Mutating a nanobody against an L,D-TPase domain protein

The target was an L,D-TPase catalytic domain-containing protein from Lactiplantibacillus.

Target sequence: MKNYRNTAWTATQKTYITKNGKRCLYYWVHNGANGASGWIWHGFLKPIKNSQAAMVSQLNVARNARQIVTVVQSGKSTATLRLWEKNRGLSWRNTLTASSRIGGSGIGYSREGSSRTPIGTYHLSFAFGKAAHVRTNGIGYRQIQKNSYWIEDLKDRQYNTWQNRKWANNKNEHLIDYTKAAPRNQYQLAVVMDNHGQNNGSGFFIHVRNQWATQGCVSISLGSMQKLVSKLSTRAYVTNVQYATQLCKLLSY

Starting nanobody, numbered sequentially along the chain: EVQLVESGGGLVQTGGSLRLSCTASGSNTSLRWEGWYRQVPGTQYELVAGILDGVITYYEDSVKGRFTISRDNAKNTLYLQMNSLKPEDTGMYYCAGSGRSSHPLSWGQGTQVTVSS

This is the structural model for those sequences.
């Protein structure tokens, strides 16, 4: 590790190695500029930034984003969701913090049926819900109709899109079914995490929670959903990570 | 609306087996995703096993190799075969069904599983 002092790393995996009855945390790290990779003990690494606001500023999308939602896994199927807003030319401010339920398999690489919340950064493309109108900061909004579906049949050419159809088979999500009274109110208000062009599953939303783990969506209280959507513009993103240091690069020393 | 009823819980010794059943009735009983959740005392409701389109299965790491989810379409019944049971498997087990990408649409009332030392 001495040959890489003051080298910036991206951590993509972690493991624990037991030594003398103690669990020691190691990260798998990668440097994109020199191509070096390896397991390193966490004690030789520090975040380039030491706050989540500063870590958010290092995301690739941060230059063009007005809002960034961070979802940091906290338990097997739980996370903390935070909304970060940028004033023009200013630092990022945390304007919402919410307890979240996530996929039953946590955050990771997803596919159809994995019950995993997709790791990575996604554009928040539009909001949708039961009400005819909702307050936003410029993000598009769609009211759910009785013929509104999210297409989740892998063999459908409109896979992973919103479609209004007279009929759809049972492999597709009939959105109005989740606009009922609790505990079937998940789509009273929701936002699409746009994962098009990725082979990692379908129908990833931020939506209203109950006490159950999701099948991959991110879920928060109705009050938090209303606050979140009221702040979203067309330049809003979500980043889902297993631990906070995935939000920034690490400096070896 | 789908109604789900669990059965097959009970008291069993460590190393024993149980089979949980979940029968769906009512209108619109063709659920795409079905699964078993449990609440171990002091925890959240966690997914134990799931099955999508009758084919794609998921298992929580702590039960993989010991538990098997399956479906009998003729009886409209979901099963969870639980082998090599451990005291930490003790909890209330719920069957659930849903569309994709959201929380379960329907839940059962639960069946208690207790594994003695």
């Amino acid at each position: 590790m001495k040959n890489y002092r003051n080298t910036a790393w991206t951590a993509t995996q972690k493991t624990y190695i037991t030594k003398n009855g103690k669990r020691c945390l190691y990260y798998w790290v990668h440097n994109g500029a020199n191509g070096a990779s390896g397991w390193i003990w966490h004690g030789f690494l520090k975040p380039i930034k030491n706050s989540q606001a500063a870590m958010v500023s290092q995301l690739n999308v941060a230059r063009n984003a007005r809002q960034i939602v961070t979802v940091v896994q906290s338990g097997k199927s739980t996370a903390t969701l935070r909304l970060w807003e940028k004033n023009r030319g200013l630092s990022w401010r945390n304007t919402l913090t919410a307890s979240s339920r996530i996929g039953g398999s946590g955050i990771g690489y997803s596919r159809e049926g994995s019950s995993r919340t997709p790791i990575g950064t996604y554009h928040l493309s539009f909001a949708f819900g039961k009400a005819a109108h909702v307050r936003t900061n410029g993000i598009g909004y769609r009211q759910i109709q009785k013929n509104s579906y999210w297409i989740e049949d892998l063999k459908d050419r409109q896979y992973n899109t919103w479609q209004n159809r007279k009929w759809a088979n049972n492999k597709n999500e009939h959105l109005i079914d989740y606009t009922k009274a609790a505990p079937r109110n998940q789509y009273q208000l929701a936002v699409v995490m746009d994962n098009h062009g990725q082979n990692n599953g379908s129908g990833f939303f931020i939506h209203v929670r109950n006490q159950w783990a999701t099948q991959g969506c991110v879920s928060i209280s109705l009050g938090s959903m209303q606050k979140l959507v009221s702040k979203l513009s067309t330049r809003a993103y979500v980043t889902n990570v297993q631990y906070a240091t995935q939000l920034c690069k690490l400096l070896s020393y | 609306e789908v109604q789900l009823v669990e059965s097959g819980g009970g008291l069993v010794q460590t190393g024993g087996s149980l089979r949980l059943s979940c029968t769906a009735s009512g209108s619109n009983t063709s659920l795409r995703w079905e699964g078993w959740y449990r609440q171990v005392p002091g925890t959240q409701y966690e997914l134990v096993a799931g099955i999508l389109d009758g084919v794609i299965t998921y298992y929580e790491d702590s039960v993989k190799g010991r538990f098997t989810i399956s479906r009998d379409n003729a009886k409209n019944t979901l099963y969870l075969q639980m082998n090599s049971l451990k005291p930490e498997d003790t909890g209330m087990y719920y069957c659930a069904g849903s569309g994709r990408s959201s929380h379960p649409l329907s839940w059962g009332q639960g069946t208690q599983v207790t594994v003695s030392s």

All structures and binding changes were predicted by computer, not measured experimentally.

Step 1. With Ser30 to Asp, Tyr58 to Asp and Ser101 to Thr, the nanobody was predicted to bind more weakly. The original residues had hydrogen-bonded to the target's Asn170, Ser105 and Glu152, respectively. The variant could not be placed reliably, leaving the cause unclear, and the starting sequence remained the working design.

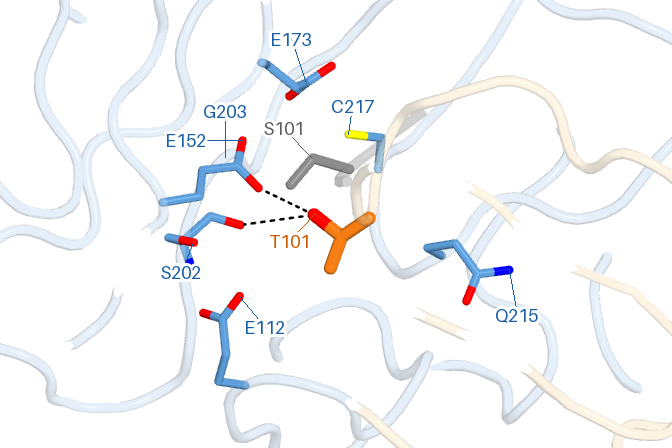
Ser101 to Thr, with the old side chain gray, the new one orange, and target residues including Glu152 and Gln215 blue. These views use one predicted model apiece and draw its polar contacts as dashes; the text follows the consensus of the predictions, so the two can differ.

Step 2. Ser98 to Asn, Ser102 to Asn and Leu105 to Phe, all in CDR3, weakened predicted binding greatly. Both serines had hydrogen-bonded to target Gln215, Ser102 through its backbone, while Leu105 lay against target Tyr178 and Arg184. Larger side chains may have fitted poorly together, but there was no dependable model to check.

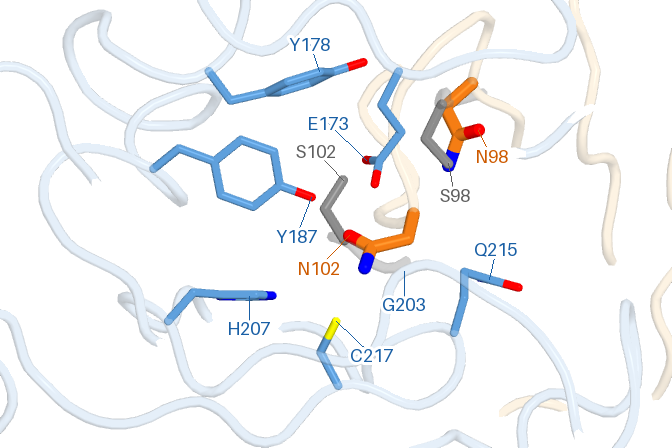
Ser102 to Asn and Ser98 to Asn, near target Tyr178, His207 and Gln215.

Step 3. Combining Thr29 to Ser, Tyr58 to Asp and Arg100 to Tyr gave a variant predicted to bind far more weakly. Thr29 had made no lasting contact, but Tyr58 had rested on target Ser105 and Arg100 had formed a salt bridge with target Glu152. No convincing complex emerged. Asp58 had now appeared in two weaker variants, which made it a suspect without isolating it.

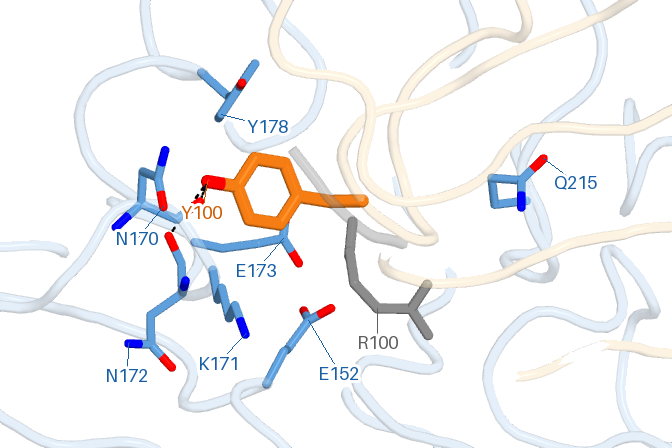
Arg100 to Tyr, near target Glu152, Asn170 and Tyr178.

Step 4. Ser102 to Lys alone left predicted binding essentially unchanged. In place of serine's backbone hydrogen bond to target Gln215, the lysine lay against that residue, paired with target Glu152 and hydrogen-bonded to the backbone of target Ser202. The nanobody's Trp33 and Ser101 also gained contacts, while its Trp107 left target Pro183. The extra contacts brought no net benefit, and the mutation was not kept.

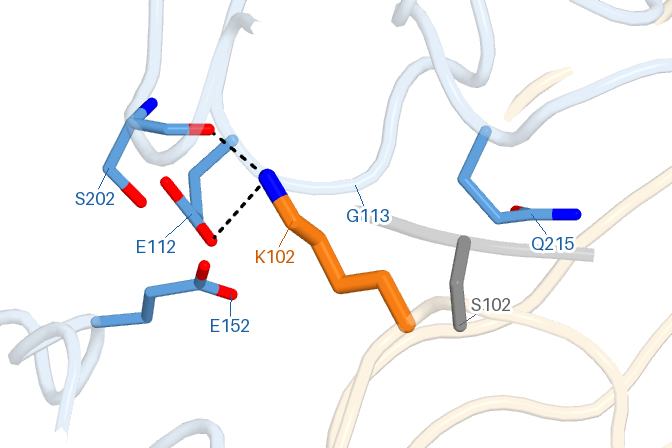
Ser102 to Lys, near target Glu152, Ser202 and Gln215, with the old nanobody laid onto the new pose.

Step 5. Tyr58 to Trp, Ser102 to Thr and Ser106 to Lys caused a large drop in predicted binding. The old residues had hydrogen-bonded to target Ser105, Gln215 and Arg184, respectively. A lysine near Arg184 could have been repelled, although the new arrangement was too uncertain to confirm this.

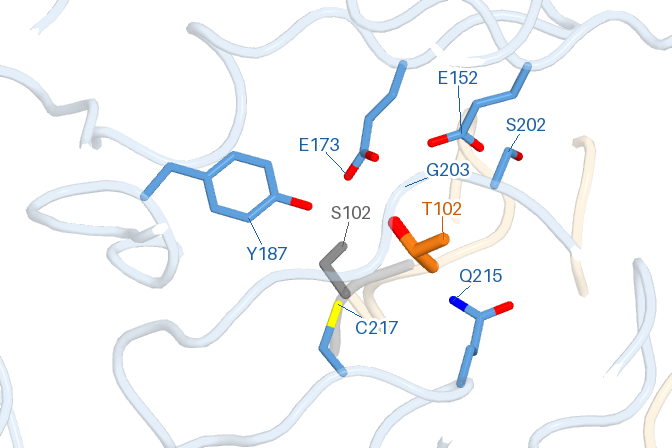
Ser102 to Thr, laid onto the earlier pose beside target Ser202 and Gln215.

Step 6. Carrying Tyr58 to Ser, Arg100 to Tyr and Ser102 to Lys, the nanobody was predicted to bind far more tightly and became the working design. In CDR2, Ser58 sat against target Ser114 instead of Ser105. Tyr100 gave up the salt bridge to target Glu152, laid its ring against target Asn170 and His174, and hydrogen-bonded to target Asp177. Lys102 reached the backbone of target Ser202 while keeping the main-chain bond to Gln215. Lys102 had been neutral alone and Tyr100 had appeared in a weaker variant, so the gain could have come from Ser58 or from the combination.

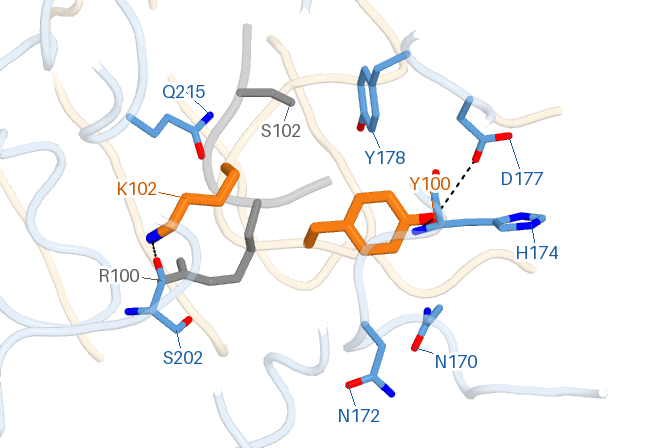
Arg100 to Tyr and Ser102 to Lys, near target His174, Asp177, Ser202 and Gln215.

Step 7. Thr57 to Val, Tyr100 to Ile and Ser101 to Tyr sharply reduced predicted binding. Thr57 and Ser101 had only brushed the target, whereas Tyr100 had been well engaged. Isoleucine lacks both its ring and a hydroxyl for target Asp177, a plausible cost, though the variant had no reliable pose and the other mutations may have contributed.

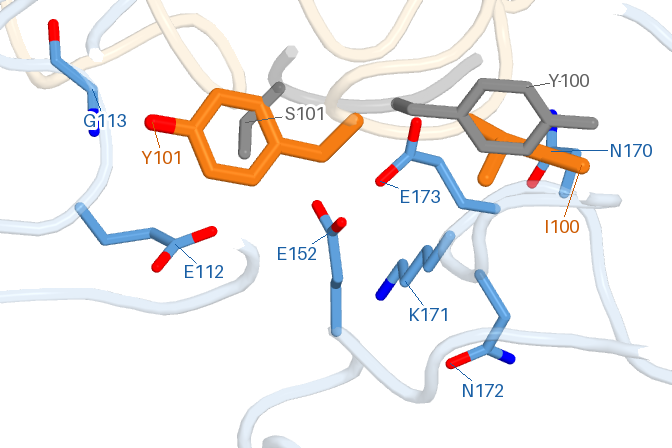
Tyr100 to Ile and Ser101 to Tyr, laid onto the earlier pose beside target Glu152, Asn170 and Glu173.

Step 8. After the single mutation Trp33 to Arg in CDR1, the nanobody was predicted to bind much more weakly. The indole had rested against target Gln215, and with arginine the model found no settled placement. A flexible, charged side chain apparently could not replace that broad, flat surface.

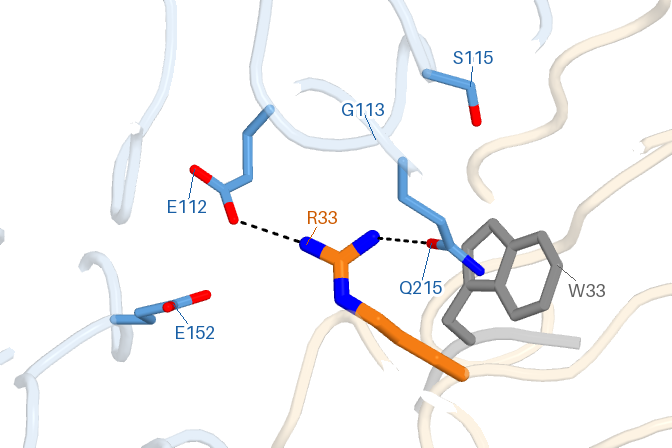
Trp33 to Arg, near target Glu112, Glu152 and Gln215.

Step 9. Ser30 to Glu made no appreciable difference to predicted binding. The serine's backbone hydrogen bond to target Asn170 gave way to a glancing contact, suggesting that this bond mattered little. The working design kept Ser30.

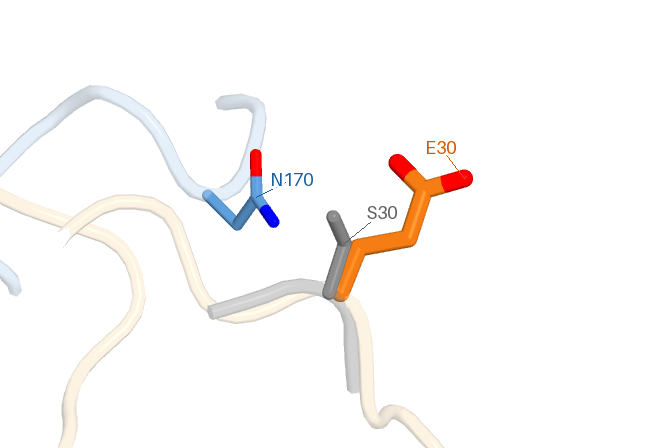
Ser30 to Glu, beside target Asn170.

Step 10. With Arg32 to Lys, Thr57 to Ala and Gly99 to Ser, predicted binding was far weaker. Arg32 had hydrogen-bonded to the backbones of target Glu152 and Lys171 and leaned on the latter, but Lys32 held no persistent contact. Nanobody positions 57 and 99 made little or no contact before or after. The likeliest cause was therefore the loss of the guanidinium group, which can span separate carbonyls, though this was not tested alone.

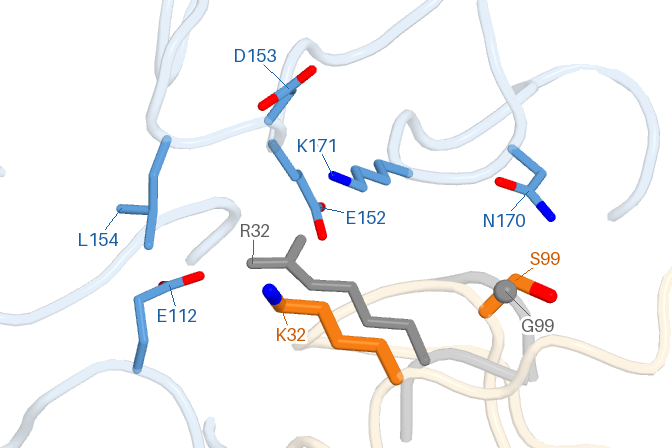
Arg32 to Lys and Gly99 to Ser, near target Glu152, Asn170 and Lys171.

Step 11. Leu105 to Asn by itself gave a nanobody predicted to bind far more weakly. Asparagine kept the backbone hydrogen bond and packing with target Arg184 but lost target Tyr178, and the nanobody's Tyr100 came away from target His174. This pointed to a need for a nonpolar side chain against the Tyr178 ring.

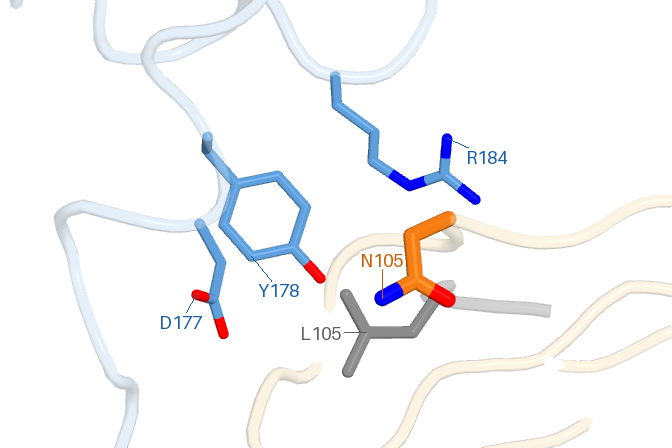
Leu105 to Asn, near target Asp177, Tyr178 and Arg184.

Step 12. His103 to Val, Pro104 to Tyr and Leu105 to Glu produced a steep fall in predicted binding. His103 had nestled among target Tyr178, Gln186, Tyr187 and His207, hydrogen-bonding to Tyr187, while Pro104 had only grazed the surface. No trustworthy pose resulted, but valine could not supply that bond, and glutamate put a charge where leucine had met Tyr178.

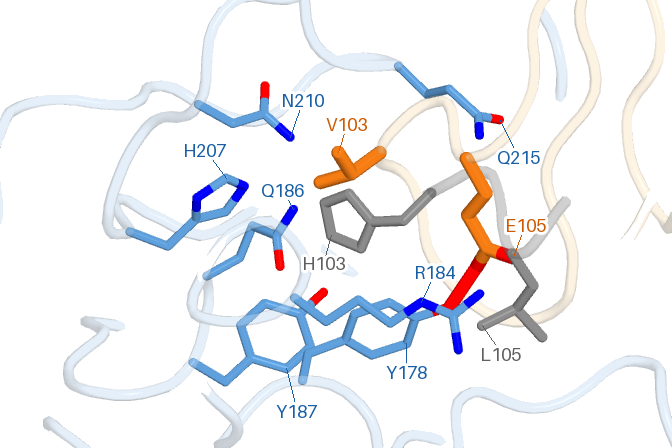
His103 to Val and Leu105 to Glu, near target Tyr178, Arg184, Tyr187 and His207.

Step 13. A variant with Thr29 to Ser, Ser30 to Leu and Trp33 to Thr was predicted to bind much more weakly. Its position on the target was uncertain. Since Thr29 had no regular partner and position 30 had tolerated glutamate, losing the tryptophan against target Gln215 seemed the best explanation, consistent with step 8.

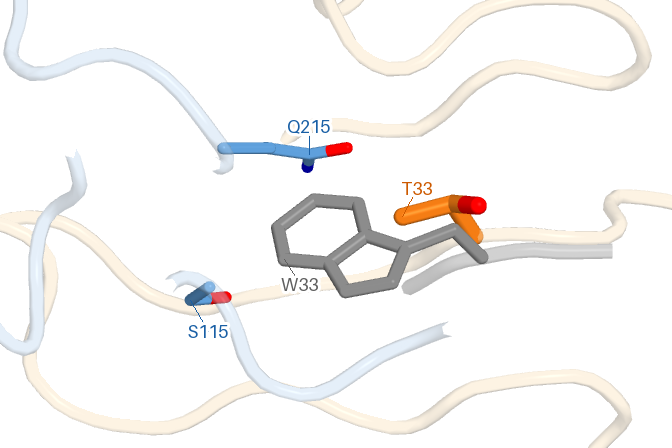
Trp33 to Thr, near target Ser115 and Gln215.

Step 14. With Gly99 to Tyr, the nanobody was predicted to bind far more tightly, and the mutation was kept. Like the glycine, the tyrosine only skimmed target Asn170, so its own contacts did not explain the gain. Elsewhere, the backbones of nanobody Tyr59, Lys102 and His103 gained hydrogen bonds to target Ser105, Tyr178 and Gln215, respectively, while Ser30 lost its bond to Asn170. Replacing a flexible glycine may have steadied CDR3.

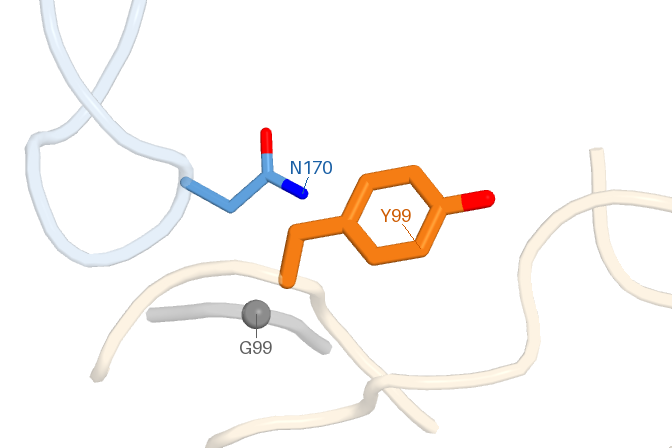
Gly99 to Tyr, beside target Asn170.

The best design carried Tyr58 to Ser, Gly99 to Tyr, Arg100 to Tyr and Ser102 to Lys, and was predicted to bind far more tightly than the start.

Final sequence: EVQLVESGGGLVQTGGSLRLSCTASGSNTSLRWEGWYRQVPGTQYELVAGILDGVITSYEDSVKGRFTISRDNAKNTLYLQMNSLKPEDTGMYYCAGSYYSKHPLSWGQGTQVTVSS

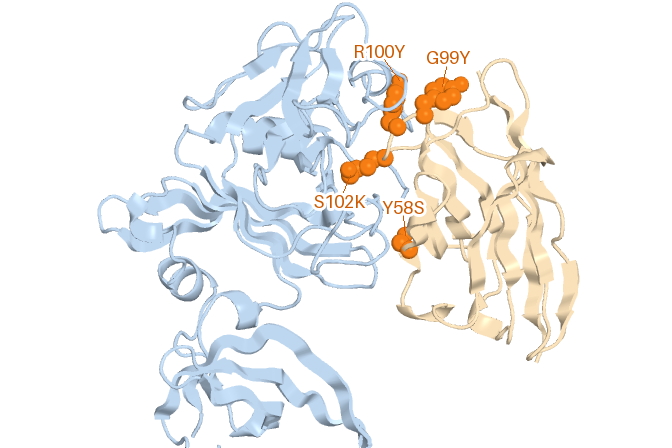
The whole final complex, with the target pale blue, the nanobody pale orange and the mutated side chains as orange spheres.

Overall, the predictions favored a CDR3 gathered around target Tyr178, with an aromatic hydrogen-bond donor at nanobody position 100, histidine at 103 and nonpolar leucine at 105. They preferred tyrosine to glycine at 99, while small, polar Ser58 and long, basic Lys102 were supported only in combination with Tyr100. In CDR1 they favored Arg32 for reaching the target backbone and Trp33 for covering target Gln215. The framework's Tyr37, Tyr45, Tyr94 and Trp107 surrounded target Trp212 but were never varied. The clearest things to avoid were removing the ring at nanobody position 33 and putting a polar side chain at 105, with less direct evidence against Asp58 and against replacing Arg32, Tyr100 or His103.